# Nanobody substitutions against a PqqD family protein

The starting design was a nanobody (VHH) that lay with CDR2 and CDR3 against the helices and an adjoining strand of a PqqD family protein from unclassified Elusimicrobiota. All structures and outcomes here were computed, and none was measured in an assay.

Target: MKKKAAGREAETYRHAPNVAWRRVEEEAVLLNVDTSAYYSLDPIAADIWERLGKGETVSRIVRRIAQEFETPEDRVAKDAEGLIQDLLKEELLTATPDD

Starting design: QVQLQESGGGLVQPGGSLRLSCAASGFTISDYSISWVRQAPGEGREWVSSISRLGGRPYYADSVKGRFTIARDNVKNTLYLLMDSLKSDDTAVYYCARIDGYIRNEYDSWGQGTQVTVSS

Predicted starting complex, target first:
Amino acid sequence: MKKKAAGREAETYRHAPNVAWRRVEEEAVLLNVDTSAYYSLDPIAADIWERLGKGETVSRIVRRIAQEFETPEDRVAKDAEGLIQDLLKEELLTATPDD
Amino acid sequence: QVQLQESGGGLVQPGGSLRLSCAASGFTISDYSISWVRQAPGEGREWVSSISRLGGRPYYADSVKGRFTIARDNVKNTLYLLMDSLKSDDTAVYYCARIDGYIRNEYDSWGQGTQVTVSS
């Protein structure tokens, strides 16, 4: 949502402070503690979620997944963007603020 | 119109094998995460296995790992569950179910189910 001062990108995000989560086997289970809503992420979505929380850029995540699963980058980018929008909508993720 | 139709269930002895099919229509199966979910009599629904829309990676509940294999045929628009080394605990109605979106808190489409009975 917020843009960076030097310009640029909503390429980095962080986990929202109101989220409790953990891996359960290969999935991740997320709880929005403010709404009491539960969510699950499949293994690839869980990997993206963890990498976003560590500050990896969307571009790097997309390239890595596209390589690993031999899937076109544009398809992976579309799916990653869709996941990010869902996470933002449910207030599970926030954009990294400008410096 | 989105539809899922399971088939391939039946009666089998312990240690036997079955292959379930889930024919999808009204959507492209590779565009969604699809799960097999089972329900034993008098019990809640239990997730069994899924193929992720993200990269098509299969994954499994611990109770079926090493015995069950999920597979997707994009040409036939069909999901399969290959079940080996069946046990009486595997007796259930098996459903395939589609997940809308990327964050799951509910399945949006279900098939009618196919019965698997492991006699013992």
């Amino acid at each position: 949502m917020k843009k960076k001062a030097a310009g640029r990108e909503a390429e980095t995000y962080r986990h929202a402070p109101n989220v409790a989560w953990r891996r359960v086997e290969e999935e991740a289970v997320l709880l929005n503690v403010d709404t009491s809503a539960y969510y699950s992420l499949d293994p690839i979505a869980a990997d993206i979620w963890e990498r976003l929380g560590k500050g990896e850029t969307v571009s790097r995540i997309v390239r890595r997944i596209a390589q690993e699963f031999e899937t076109p980058e544009d398809r992976v980018a579309k799916d990653a963007e869709g996941l990010i929008q869902d996470l933002l909508k449910e207030e599970l993720l926030t954009a990294t603020p400008d410096d | 119109q989105v539809q899922l139709q399971e088939s391939g269930g039946g009666l089998v002895q312990p240690g036997g094998s079955l292959r379930l099919s889930c024919a999808a229509s009204g959507f492209t199966i590779s565009d969604y995460s699809i799960s097999w979910v089972r329900q034993a009599p008098g019990e809640g629904r239990e997730w069994v296995s899924s193929i992720s829309r993200l990269g098509g990676r299969p994954y499994y509940a611990d109770s079926v790992k090493g015995r069950f294999t999920i597979a997707r045929d994009n040409v036939k628009n069909t999901l399969y569950l290959l079940m080996d080394s069946l046990k009486s605990d595997d007796t259930a109605v098996y459903y395939c179910a589609r997940i809308d979106g990327y964050i799951r808190n509910e399945y949006d489409s279900w098939g009618q189910g196919t019965q698997v009975t492991v006699s013992s």

Numbering is sequential along each chain, without an antibody scheme. CDR2 covered the patch around target Ile44, while CDR3 paired with the backbone of target Ser40 and reached target Leu83 and Leu87. The target's acidic Glu26, Glu27, Asp42 and Asp79 supplied polar contacts. Each step altered the parent, meaning the best binder design up to that point.

## Step 1: Leu54Gln and Tyr59Asn

In CDR2, Leu54 rested on target Ile44, Ala45 and Asp79, while Tyr59 hydrogen-bonded to target Glu27 and covered Asp42 and Pro43. The pair gave a far worse predicted binder. No reliable pose emerged; lost nonpolar surface at either position may have been responsible.

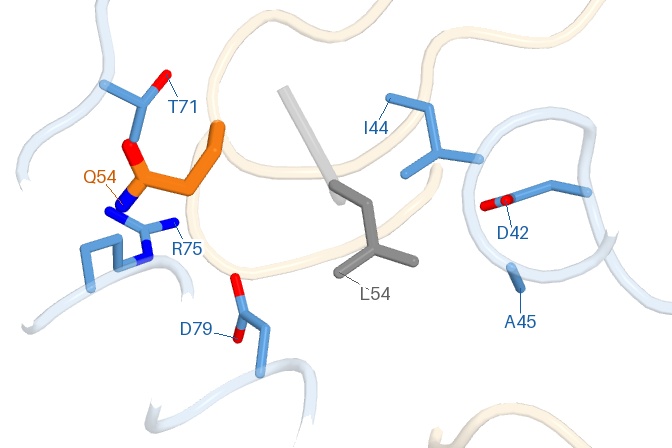
Leu54Gln is overlaid on the parent's pose, with the old side chain gray, the new one orange, and target residues including Ile44, Ala45 and Asp79 blue. Dashes in these pictures mark polar contacts in a single prediction; only those that persist from model to model count as bonds in the text.

## Step 2: Tyr102Ile

Tyr102 in CDR3 lay along target Gly82 and Leu83 and hydrogen-bonded to target Asp79. Predicted binding was impaired. The variant could not be placed with confidence, but isoleucine lacks the flat ring and hydroxyl that probably suited this helix.

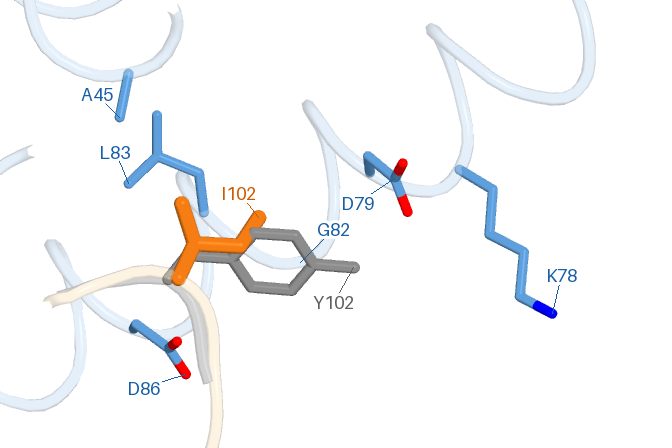
Tyr102Ile is shown with target Asp79, Gly82, Leu83 and Asp86.

## Step 3: Leu54Thr

Leu54, against target Ile44, Ala45 and Asp79, was replaced alone. The predicted outcome was a gain of affinity, and the variant became the parent. Threonine kept contact with target Ile44 and hydrogen-bonded to Asp79, while the backbone of binder Arg53 gained bonds to target Asp42 and Arg75. A small hydroxyl-bearing residue apparently suited this partly polar site.

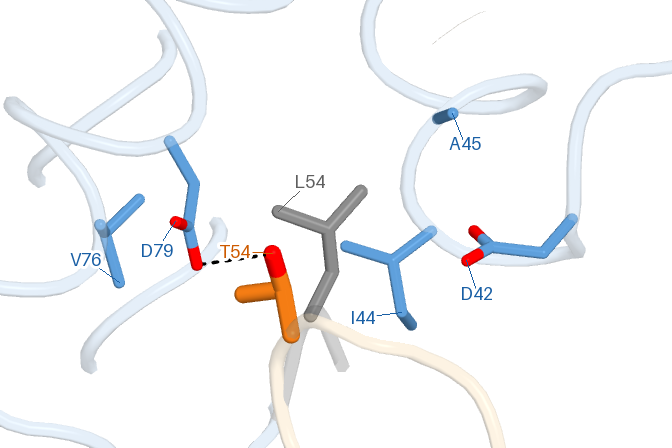
Leu54Thr is shown with target Ile44, Ala45 and Asp79.

## Step 4: Asp31Glu

Asp31 in CDR1 formed a salt bridge with target Arg75. The substitution made little difference to predicted binding and was not kept. Glutamate only grazed the arginine, suggesting that the bridge contributed little.

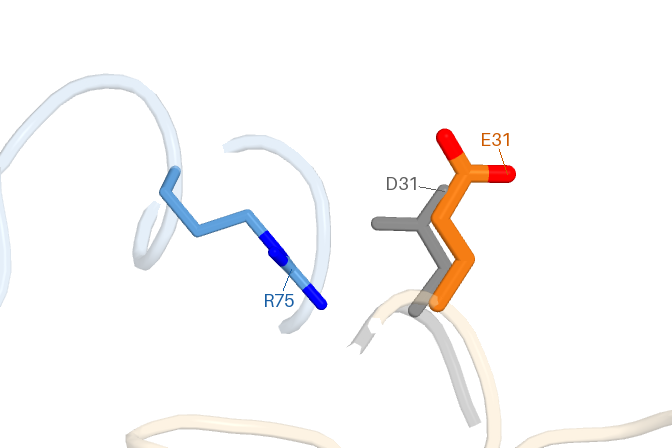
Asp31Glu is shown with target Arg75.

## Step 5: Tyr59Phe

Tyr59 still hydrogen-bonded to target Glu27 and lay over Asp42 and Pro43. Modelled binding was severely impaired. The ring shifted to target Glu26, Pro43 and Ile44, and binder Arg57 lost its salt bridge to target Glu26. The hydroxyl probably helped position CDR2 in this parent.

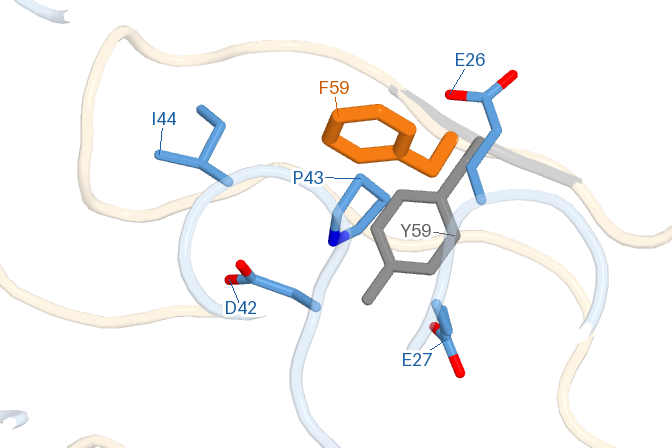
Tyr59Phe is shown with target Glu26, Glu27, Asp42 and Pro43.

## Step 6: Arg53Leu and Gly55Leu

In CDR2, Arg53 bonded through its backbone to target Asp42 and Arg75, and Gly55 scarcely reached target Phe69 and Thr71. A large gain of affinity was predicted, and both substitutions were carried forward.

Leu53 made only marginal contact. Leu55 settled among target Ile44, Phe69, Thr71, Val76 and Asp79, its backbone bonding to the aspartate, while binder Thr54 switched its hydrogen bond to target Asp42. Filling this largely hydrophobic pocket is a plausible explanation, although neither substitution was tested alone.

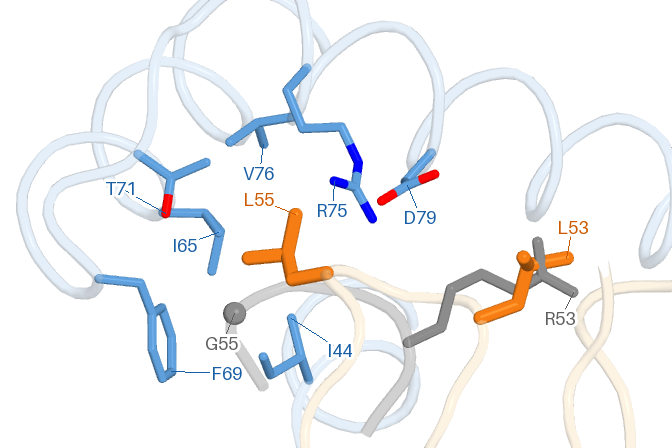
Gly55Leu and Arg53Leu are shown with target Ile44, Phe69, Thr71, Val76 and Asp79.

## Step 7: Glu106Lys

Glu106 in CDR3 had no persistent target contact. Reversing its charge left predicted binding about the same, and the parent was retained. Lysine likewise found no stable partner.

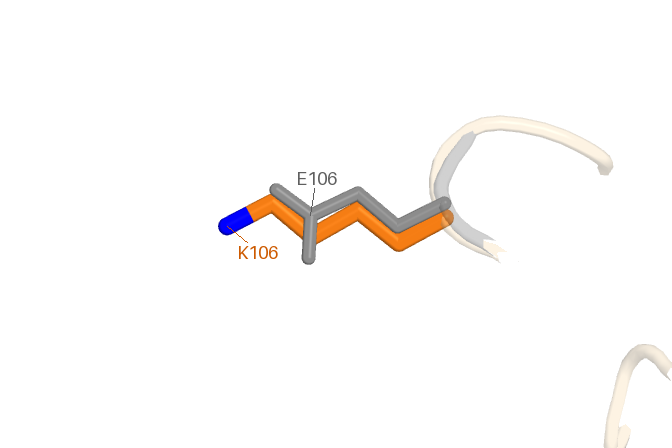
Glu106Lys is shown with no target residue close enough to draw.

## Step 8: Thr54Leu and Glu106Lys

Thr54 touched target Ile44 and hydrogen-bonded to Asp42; binder Glu106 remained unengaged. Predicted binding improved, making this variant the parent.

Leu54 again met target Ile44, Ala45 and Asp79, and Lys106 now lay against target Tyr39 and formed a salt bridge with Glu90. Binder Asn105 gained a bond to the backbone of target Ser40, while binder Tyr59 lost its bond to target Glu27. Since Glu106Lys alone had been neutral, the gain seemed to require Leu54, possibly acting with the lysine. The contrast with step 3 suggested that the preference at position 54 depended on the surrounding sequence.

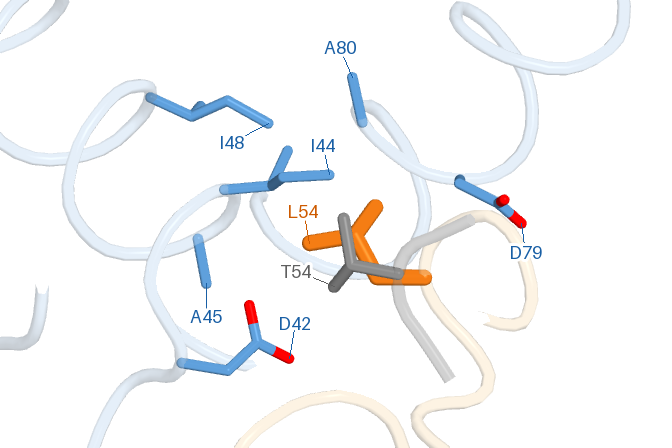
Thr54Leu is shown with target Ile44, Ala45, Ile48 and Asp79.

## Step 9: Ser30Asp

Ser30 in CDR1 no longer made a lasting target contact. Aspartate brought no appreciable change in computed binding and was not adopted. It too stayed unengaged, consistent with a peripheral position.

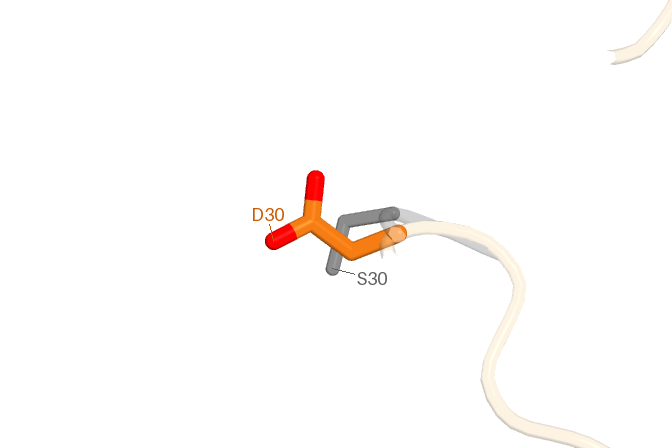
Ser30Asp is shown with no target residue in range.

## Step 10: Ile34Met

Ile34 in CDR1 had no regular contact with the target. The substitution gave a better predicted binder and was kept. Methionine also stayed off the interface, but binder Arg104 gained a salt bridge with target Asp42 and lost a hydrogen bond to Ser40. An indirect effect on loop position is possible, though the contacts did not establish one.

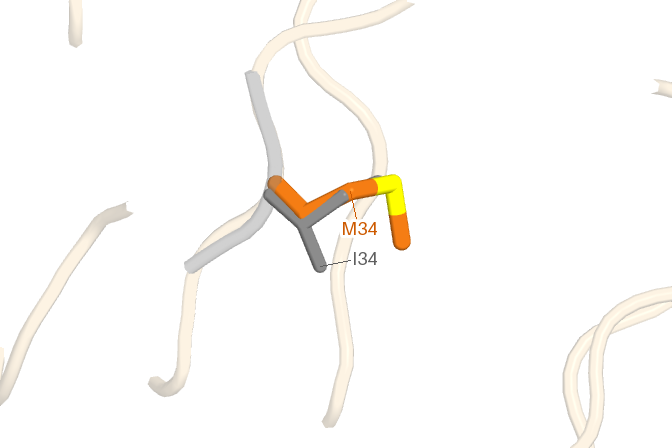
Ile34Met is shown with no target residue in range.

## Step 11: Arg57Tyr and Tyr59Glu

In CDR2, Arg57 leaned on target Ile44 and Phe69, and Tyr59 on target Asp42 and Pro43. Predicted binding was strongly impaired. Tyr57 retained only target Ile44, Glu59 retained only target Pro43, and binder Arg104 lost its bridge to target Asp42. Making the loop more negative beside an acidic surface was probably unfavorable, but the two effects were not separated.

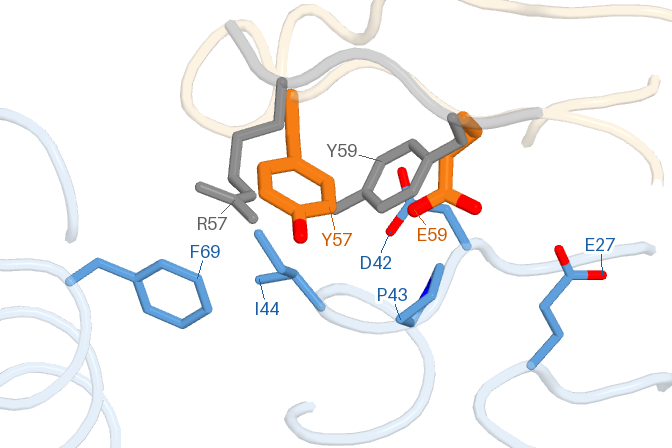
Tyr59Glu and Arg57Tyr are shown with target Asp42, Pro43, Ile44 and Phe69.

## Step 12: Leu55Asn and Asn105Leu

Leu55 occupied the pocket around target Phe69, while Asn105 in CDR3 touched target Tyr39 and bonded to the backbone of Tyr38 and Ser40. The predicted outcome was a large loss of affinity. No dependable pose was obtained. Either placing an amide in a nonpolar pocket or removing one from beside the strand could have been costly.

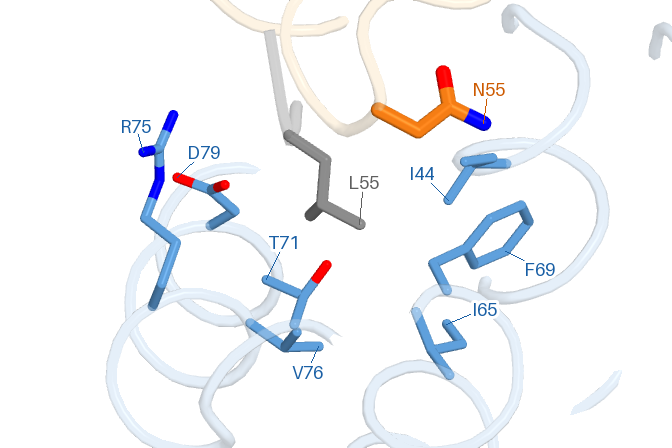
Leu55Asn is shown with target Ile44, Phe69, Thr71 and Val76.

## Step 13: Leu55Val and Tyr102Thr

Leu55 filled the same pocket, and Tyr102 spanned target Asp79, Gly82 and Leu83. Together the substitutions gave a far worse modelled binder. Valine no longer reached target Phe69, Thr71 or Val76, and threonine made only a hydrogen bond to target Asp86. Both side chains appeared too short, though their shares of the loss were unresolved.

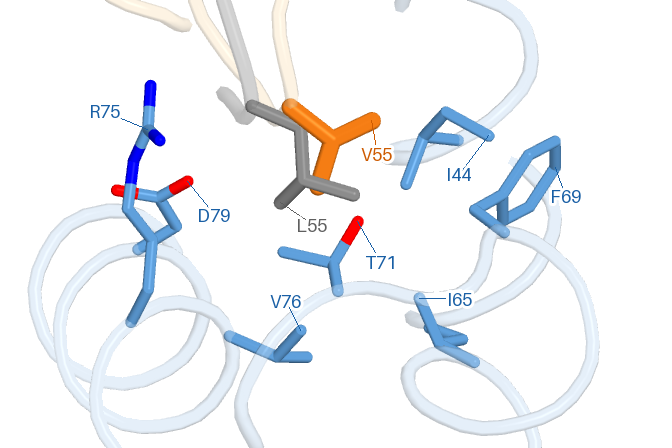
Leu55Val is shown with target Ile44, Phe69, Val76 and Asp79.

## Step 14: Gly56Gln and Tyr59Ile

Gly56 in CDR2 brushed target Arg75, and Tyr59 covered target Asp42 and Pro43. Computed binding was impaired. Both replacements kept those contacts, but binder Leu54 lost target Ile48 and binder Leu55 lost target Thr71. Removing either the flexible glycine or the aromatic ring may have unsettled the loop.

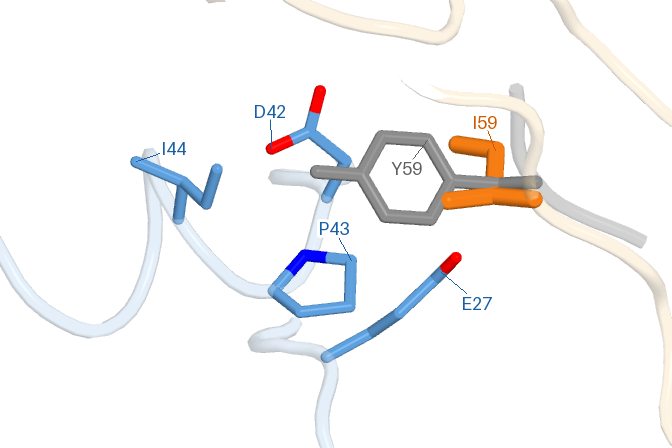
Tyr59Ile is shown with target Glu27, Asp42, Pro43 and Ile44.

## Step 15: Arg57Phe

Arg57 lay across target Ile44 and Phe69. A large loss of affinity was predicted. Phenylalanine touched the same residues, although binder Leu54, Leu55 and Arg104 each lost some packing. The direct contacts did not explain the result; arginine's positive charge may have mattered near this acidic surface.

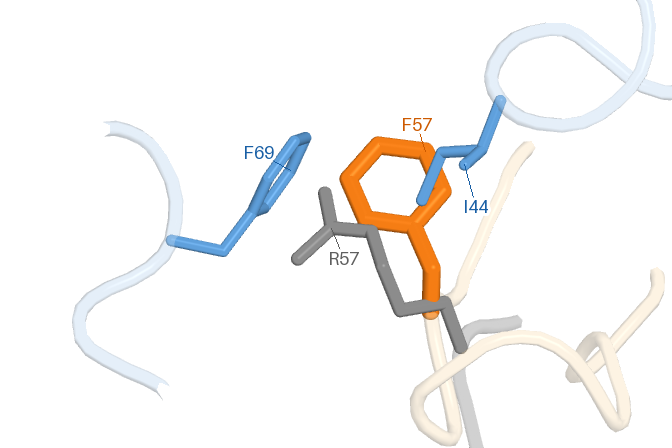
Arg57Phe is shown with target Ile44 and Phe69.

## Step 16: Leu53Asn

Leu53 only skimmed target Arg75 and Asp79. Asparagine made a worse predicted binder, and the parent stood. Asn53 still grazed target Asp79, but binder Leu55 lost its packing there and binder Arg104 lost its bridge to target Asp42. Leu53 may therefore have supported the loops indirectly.

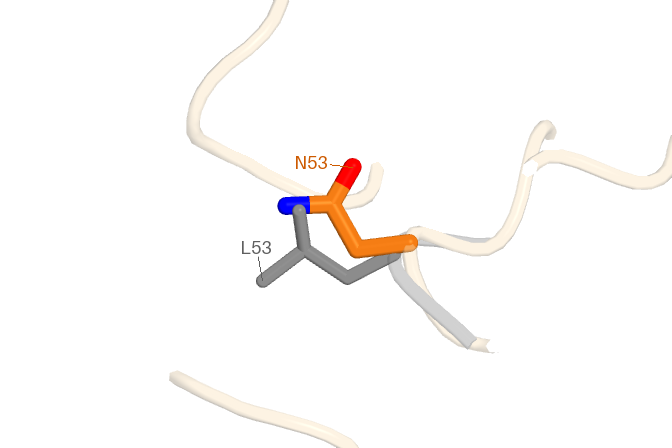
Leu53Asn is shown with no target residue in range.

## Final design

The best design came from step 10 and was predicted to bind far better than the start. It carried Ile34Met, Arg53Leu, Gly55Leu and Glu106Lys, with position 54 restored to leucine.

Final design: QVQLQESGGGLVQPGGSLRLSCAASGFTISDYSMSWVRQAPGEGREWVSSISLLLGRPYYADSVKGRFTIARDNVKNTLYLLMDSLKSDDTAVYYCARIDGYIRNKYDSWGQGTQVTVSS

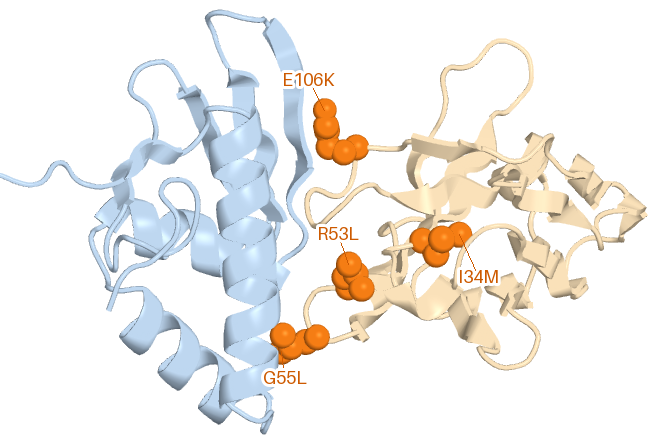
The final complex is shown with the target pale blue, the binder pale orange and side chains that differ from the start as orange spheres.

## What this target wants from a binder

The predictions favored hydrophobic packing from CDR2, with Leu55 in the pocket formed by target Ile44, Phe69 and Val76. Alongside Leu55 and Lys106, leucine was preferred at position 54, although threonine had done better in the starting context. Arg57 and Tyr59 completed this patch, and phenylalanine replaced neither. Met34 and Leu53 were favored despite little or no direct contact.

In CDR3, the favored arrangement set aromatic Tyr102 on the helix at target Gly82, aliphatic Ile103 against target Leu41 and Leu87, and the Asn105 amide beside the target strand. Basic Arg104 paired with target Glu27 and Asp42, and Lys106 with target Glu90. Binder positions 103 and 104 were never varied, so their roles rest on modelled contacts alone.

The predictions argued against removing the ring at position 102 and, from paired substitutions only, against short or polar residues at 55 and an acid at 59. The acidic replacements at CDR1 positions 30 and 31 offered no predicted benefit.